# Mutating a minibinder against a PucR helix-turn-helix domain

The target is a PucR C-terminal helix-turn-helix domain-containing protein from Bacillota. Its site is mostly helical, with nonpolar side chains lying among charged ones. A binder must cover that greasy surface without stranding polar groups, which give up their water when buried. All structures and outcomes here come from computation, and none has been measured.

Target sequence: MLLSKEKVVRSEPQAILETIFAGMSHAAREDVTSPVIGPLANSAYGPELIRTLEQYLADNLNVSQAAKHLYLHRNTLLYRLAKIRSLTGLDPRNFEQALELKLALLLWQQNNGQNSGGFLRRGKNLGAEPAKYALR

Starting binder, 67 residues: MKKKKKKSKRERALEMLEKFFSYHPKYFERLFEALEGDGPVAENYDEAIEVLAKFLLDQHEKYLKNQ

Computed backbone of the complex, before any changes:
Amino acid sequence: MLLSKEKVVRSEPQAILETIFAGMSHAAREDVTSPVIGPLANSAYGPELIRTLEQYLADNLNVSQAAKHLYLHRNTLLYRLAKIRSLTGLDPRNFEQALELKLALLLWQQNNGQNSGGFLRRGKNLGAEPAKYALR
Amino acid sequence: MKKKKKKSKRERALEMLEKFFSYHPKYFERLFEALEGDGPVAENYDEAIEVLAKFLLDQHEKYLKNQ
Repeated sequence: MLLSKEKVVRSEPQAILETIFAGMSHAAREDVTSPVIGPLANSAYGPELIRTLEQYLADNLNVSQAAKHLYLHRNTLLYRLAKIRSLTGLDPRNFEQALELKLALLLWQQNNGQNSGGFLRRGKNLGAEPAKYALR
Repeated sequence: MKKKKKKSKRERALEMLEKFFSYHPKYFERLFEALEGDGPVAENYDEAIEVLAKFLLDQHEKYLKNQ
């Protein structure tokens, strides 16, 4: 079964970008991300808010679609996005600020993947190895 | 058909990124410094900038279509 057509087009830039990010040092990724993601990750519902942000970003900032995927009412999702804004200082409903959140989140997950396998690299090996693109 | 070569692809990508990330200039500057790496990755820097710019443009188009 050939399933690679649309998936390759959709995910290719992000996958390459993740490989580039993996080539950065741990300290560099931490320095860029901790002022933004740190307050979110350390909040009382940090893991849940991060999952919410991940899905919302994956759904291209479409509130209705993200709420559906998260099994949330639309208003609940809006409340969580406001909470994310409060904690990070970036408004996930503004495209440029949401992209900054997405980049910061991708970098942050690279550092935390070492700790617990991360959501990007959950213990199952993927074909795209991070070190291959920006090797030092 | 890119008729005009007033600016390189790298320069255009950097301008686009600065425009999109004007809300946090220090964050954007730190990210670009980190993409240059701790060592001589200058050759990969141009590709990284182009990929980042393509990623941002792709996300923007999907955002507009999804609204």

The binder initially meets the target with three helices and a loop. Each design is compared with the parent sequence, meaning the best one so far.

## N66D

If N66D is applied, binding is predicted to go down. Binder N66, in helix 3, hydrogen-bonds to the backbone of target D59 and also contacts N60 and N62. Aspartate cannot donate a side-chain hydrogen bond and brings negative charge near target D59, which may explain why the variant has no reliable placement. It is dropped.

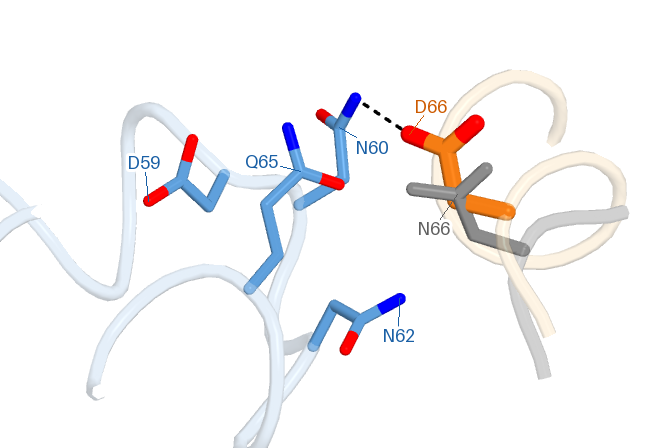
N66D near target D59, N60 and N62, with the old side chain gray, the new one orange and target residues blue. Throughout, dashed lines are the polar contacts of just the one model drawn; some don't hold up in repeat predictions, and the text doesn't count them.

## Q67A

Binding-wise, the Q67A variant is predicted to be severely impaired. Q67 ends the binder and has no steady hold on the target, yet the alanine version cannot be positioned with confidence. The contacts do not explain this, and glutamine stays.

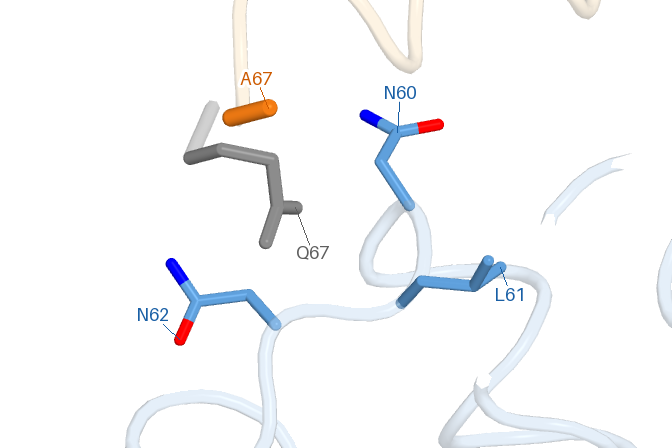
Q67A beside target N60, L61 and N62.

## L31M+L52M

L31M+L52M appears detrimental to predicted binding. Binder L31, in helix 2, rests on target V32, while L52, in helix 3, meets target L17 and L103. The modelled complex becomes uncertain. Flexible methionines may fit less snugly than branched leucines, but either mutation could be responsible, and neither is kept.

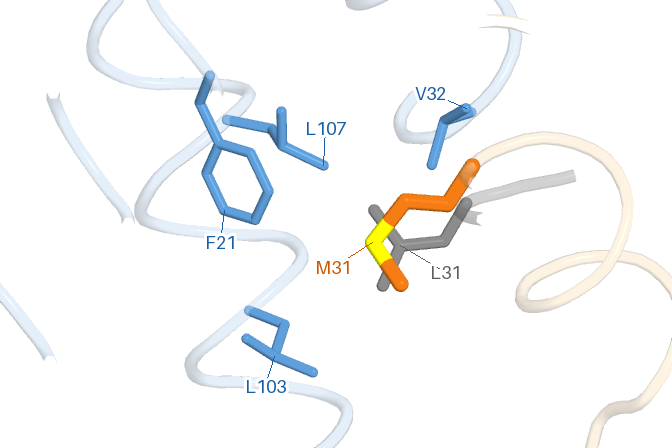
L31M with target F21, V32, L103 and L107.

## L31R

L31R makes predicted binding much weaker. Arginine replaces the binder's nonpolar contact with target V32, and no dependable arrangement emerges. A charge is probably costly in this greasy spot, so leucine remains.

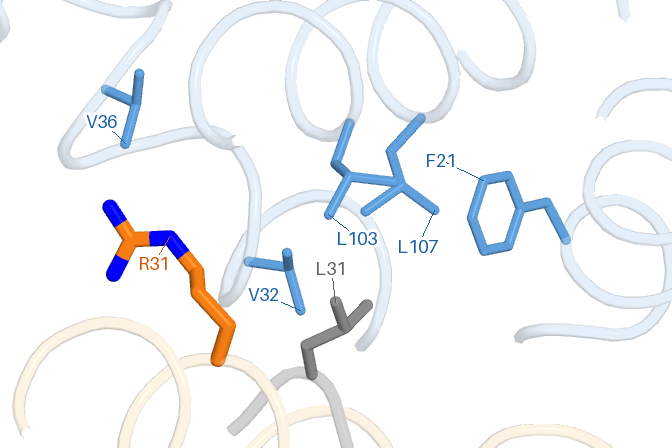
L31R among target F21, V32, V36, L103 and L107.

## Y23F+Y63K

Benchmarked against the parent sequence, Y23F+Y63K ranks far lower for predicted binding. Binder Y23, in helix 1, touches target Q97, and Y63, in helix 3, lies against target L61 and F95. The variant's position is unresolved. Trading a ring for a charge at binder position 63 is a plausible cause, though untested alone. Both tyrosines stay.

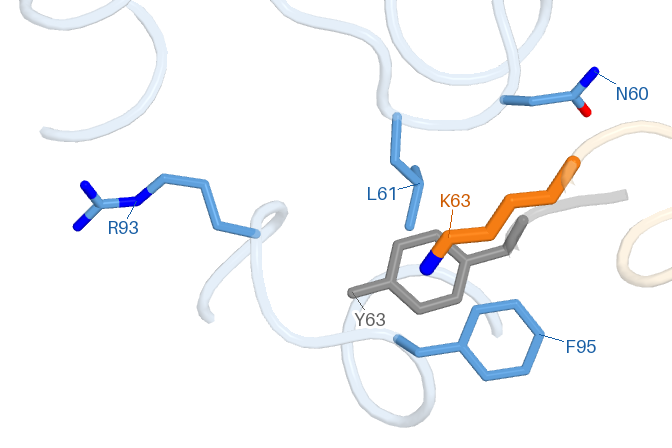
Y63K near target N60, L61, R93 and F95.

## L56D

With L56D, binding is expected to fall sharply. Binder L56, in helix 3, sits against target L99, and the variant has no trustworthy binding geometry. Aspartate likely loses that hydrophobic contact while leaving a charge poorly solvated. The mutation is discarded.

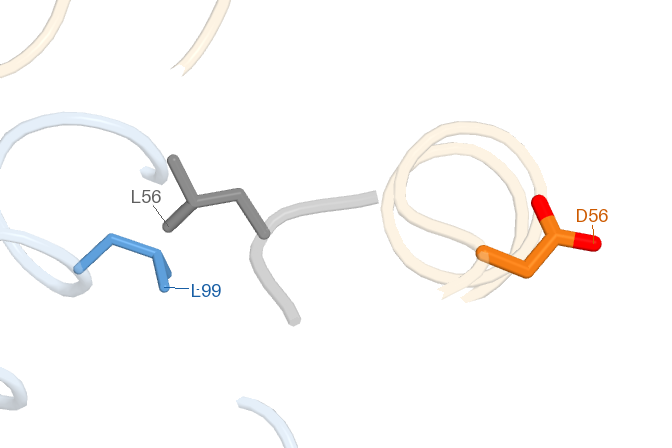
L56D by target L99, with the variant laid onto the earlier design's pose.

## E47R+F55L

Predicted binding of the E47R+F55L variant is badly impaired. Both positions are in binder helix 3. E47 has no steady partner, whereas F55 reaches target P13, Q14, L17, L99, K102 and L103. The variant cannot be placed reliably. Leucine may underfill the ring's space, although the charge reversal could also contribute. Neither is retained.

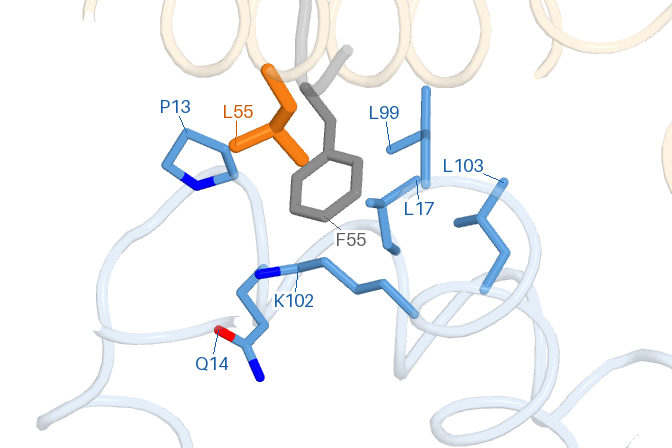
F55L among target P13, Q14, L17, L99, K102 and L103.

## Q59V

Q59V appears highly detrimental to modelled binding. Binder Q59, in helix 3, leans on target F95 and L99 and hydrogen-bonds to K102. Valine's side chain cannot make that bond and suits helices less well, either of which might account for the ill-defined complex. The parent sequence stands.

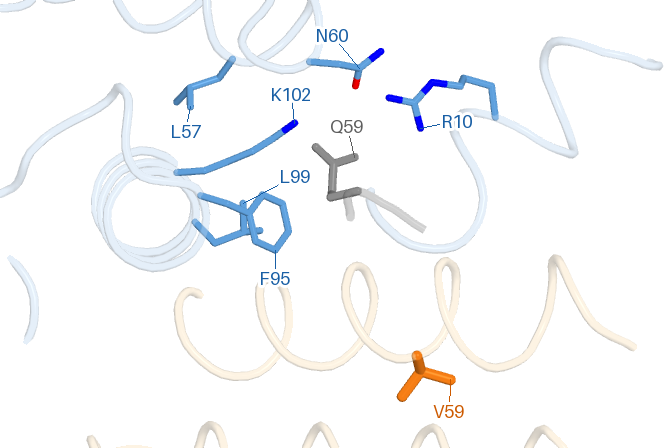
Q59V, laid onto the earlier design's pose, near target F95, L99 and K102.

## V51I+N66Y

V51I+N66Y makes computed binding far weaker. Binder V51, in helix 3, nestles against target I16, L17 and I20, while N66 bonds to the target's D59 backbone. No convincing complex results. Isoleucine may crowd its patch, or tyrosine may, like aspartate, fail to reproduce the asparagine's bond. Both are set aside.

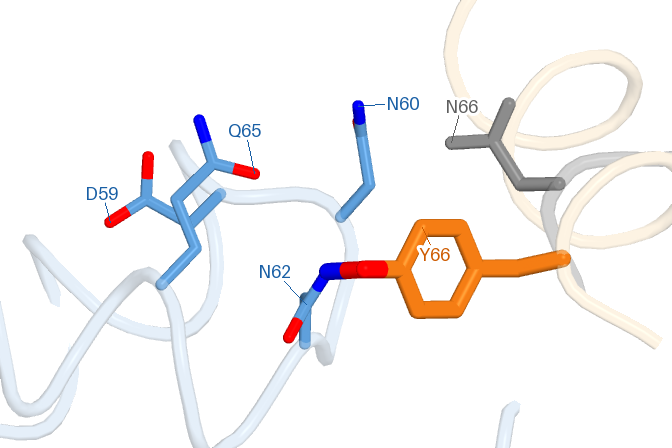
N66Y beside target D59, N60, N62 and Q65.

## K54Y

Against the parent sequence, K54Y ranks far higher for predicted binding. Binder K54, in helix 3, has no steady contact, but tyrosine lies against target V9 and R10. Elsewhere, binder F28 gains target L103 and binder D58 gains target P13. Binder F21 loses target E100 and L103, and binder R30 loses its salt bridge to target D31.

The benefit may come from adding nonpolar surface, removing a positive charge near target R10, or both. K54Y joins the parent sequence.

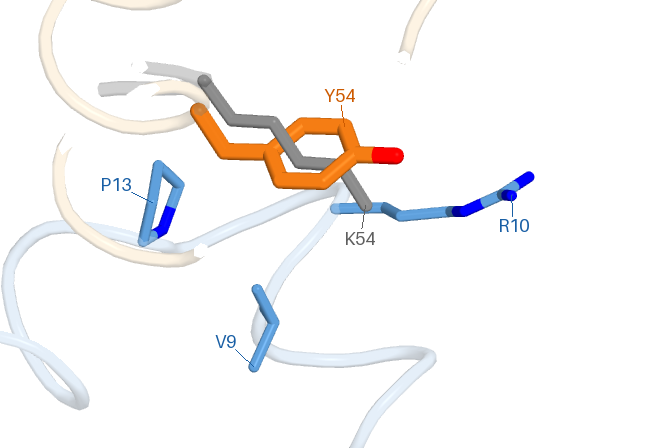
K54Y with target V9, R10 and P13.

## L31F+F55Y

If L31F+F55Y is applied, predicted binding goes down. Binder residue 31 moves from target V32 to target F21. Binder Y55 keeps target Q14, L17 and L103 but loses P13 and K102, and binder Y27 loses its hydrogen bond to the target's A104 backbone. The added bulk or hydroxyl may disturb the fit, but their effects cannot be separated. Neither is kept.

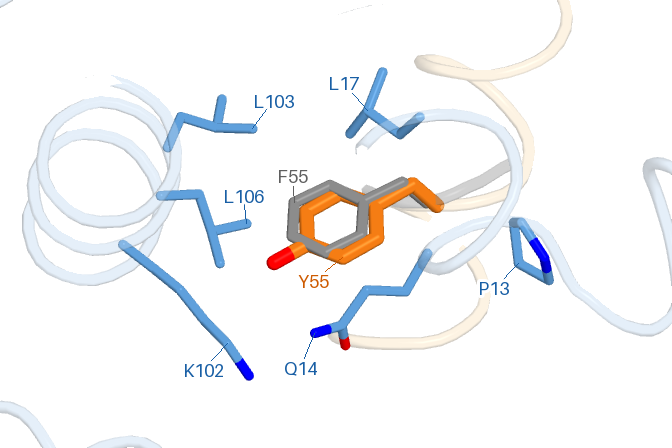
F55Y among target P13, Q14, L17, K102, L103 and L106.

## Y27F

Binding-wise, the Y27F variant is predicted to be improved. Binder Y27, in helix 2, contacts target V32 and V36 and hydrogen-bonds to the A104 backbone. Phenylalanine gives up that bond but touches target E100, L103 and A104 as well as both valines. Binder R30 gains target P35 and a bond to the V32 backbone, while binder V41 loses target I20.

Without its hydroxyl, the ring apparently settles better, suggesting that a hydrogen bond can be worth less than the packing it prevents. Y27F is carried forward.

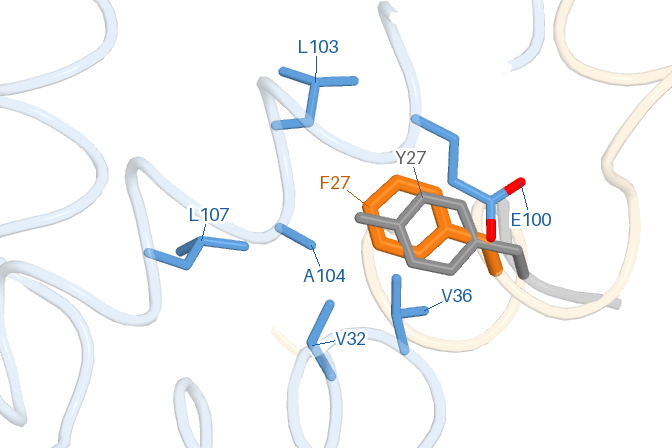
Y27F among target V32, V36, E100, L103, A104 and L107.

## E43I

E43I appears inconsequential for predicted binding. Binder E43, in a loop, has no steady contact, while isoleucine reaches target I20. A contact from a possibly mobile loop may be worth little, and glutamate stays.

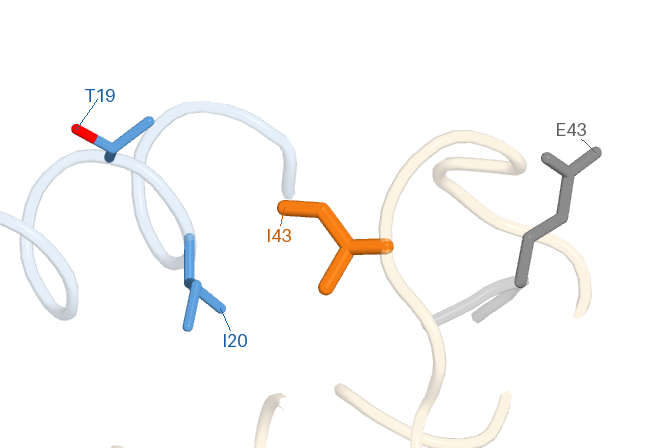
E43I near target T19 and I20, with the old binder laid onto the new pose.

## R30K

R30K makes expected binding essentially no different. Binder R30, in helix 2, touches target V32 and P35 and bonds to the V32 backbone. Lysine instead forms a salt bridge with target D31. Binder K9 loses its bond to target R10's backbone, and binder Y54 also loses contact with R10. The gain and losses may cancel, and arginine is retained.

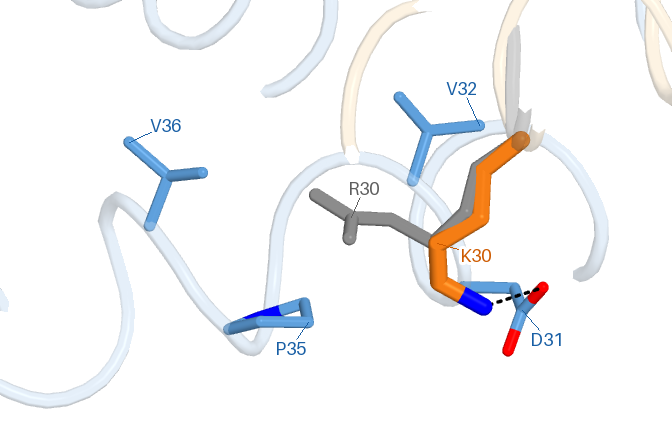
R30K beside target D31, V32, P35 and V36.

## H24S+Q59N

Benchmarked against the parent sequence, H24S+Q59N ranks higher for predicted binding. Binder H24, in a loop, contacts target Q97 and E100 and hydrogen-bonds to E100 and the E96 backbone. Serine keeps only the E100 bond. At binder position 59, asparagine preserves the bond to target K102 and the contact with L99, while trading packing against K102 for F95.

Unlike valine, asparagine retains an amide to pair with the target's lysine. The shorter side chains may let the surfaces fit better, but neither can be credited alone. Both enter the parent sequence.

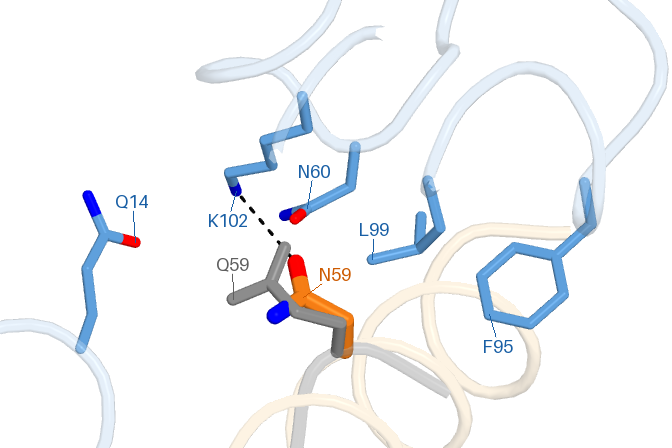
Q59N with target Q14, N60, F95, L99 and K102.

## D38S+H60F

With D38S+H60F, binding is predicted to stay about flat. Binder D38, in a loop, lacks a steady partner, whereas serine touches target M24. In binder helix 3, phenylalanine meets target F95 just as H60 does, so either ring seems to serve. The pair is not adopted.

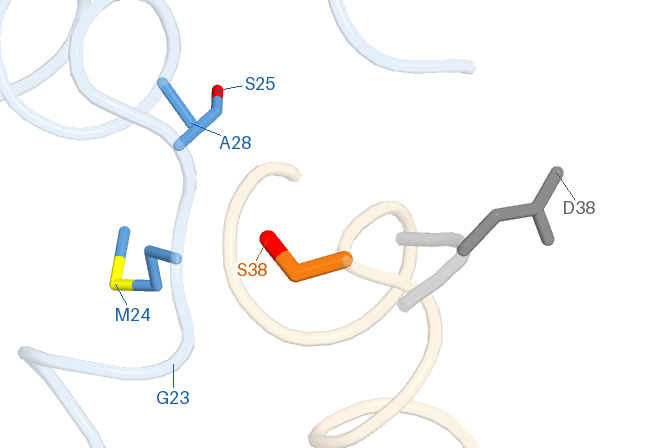
D38S near target G23, M24, S25 and A28.

## Y54L

Predicted binding of the Y54L variant is roughly unchanged. Binder Y54 now touches target V9, R10 and P13. Leucine keeps only P13, and binder N59 loses target F95. The earlier gain therefore seems not to require a ring, since both replacements for lysine are uncharged and offer hydrophobic surface. Tyrosine stays.

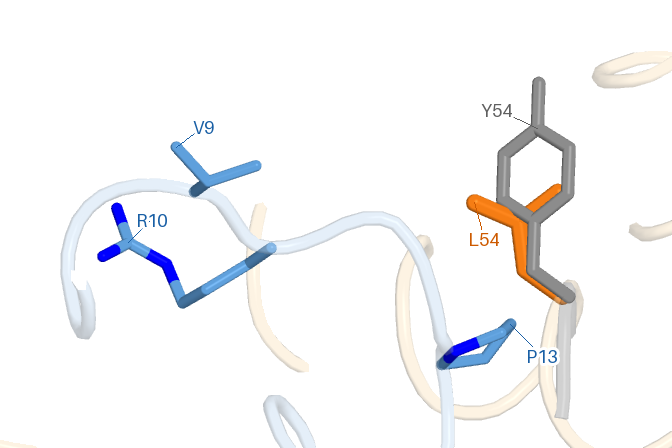
Y54L with target V9, R10 and P13.

## R30K+K62A

R30K+K62A appears to matter little for computed binding. Binder K30 touches target V32 but lacks arginine's backbone bond and P35 contact, and this time forms no salt bridge. Binder residue 62, in helix 3, only grazes target N60 as lysine or alanine. Binder L31 loses target V32, and binder Y54 loses target R10. Both mutated positions seem tolerant, and the parent sequence stands.

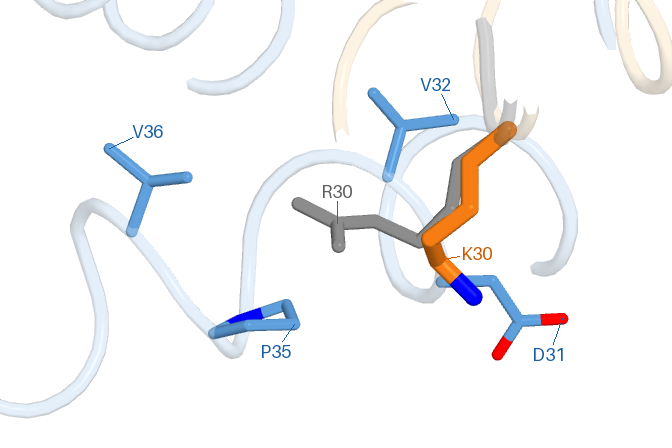
R30K near target D31, V32, P35 and V36.

## The resulting binder

The best design carries H24S+Y27F+K54Y+Q59N. Its predicted binding ranks far above that of the start, and its interface is modelled with confidence.

Final sequence: MKKKKKKSKRERALEMLEKFFSYSPKFFERLFEALEGDGPVAENYDEAIEVLAYFLLDNHEKYLKNQ

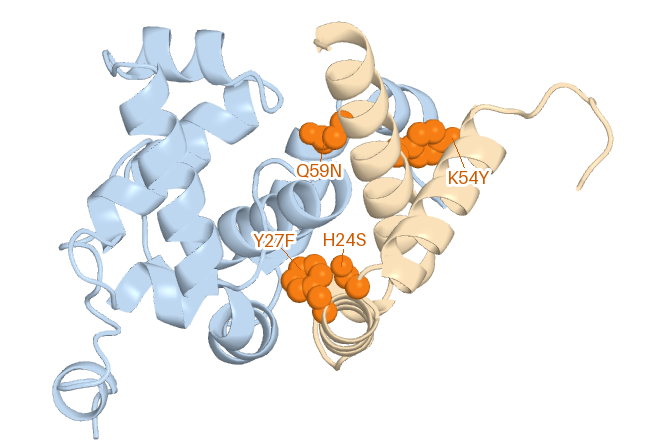
The final complex, with the target pale blue, the binder pale orange and side chains that differ from the start as orange spheres.

## What this target wants

The predictions favor a hydrophobic center. Binder V51, L52, F55 and L56 cover the target surface around L17, I20, L99 and L103, while binder F20 and Y63 meet target F95. In helix 2, phenylalanine is preferred to tyrosine at binder position 27, beside target V32 and V36, and no variant replacing L31 improves on it. Binder position 54, by target P13, does well with an uncharged, hydrophobic side chain, with tyrosine and leucine about equal.

Around this center, the predictions favor small, neutral hydrogen-bonding residues: binder N66 at the target's D59 backbone and, judged as a pair, binder S24 and N59 at target E100 and K102. Binder position 30 accepts arginine or lysine, and the extra loop contacts tried bring no clear gain.

They argue against arginine at binder position 31, aspartate at 56 or 66, valine at 59 and, for unexplained reasons, alanine at 67. Replacing binder V51, L52, F55 or Y63 also looks risky, although that evidence comes only from paired mutations.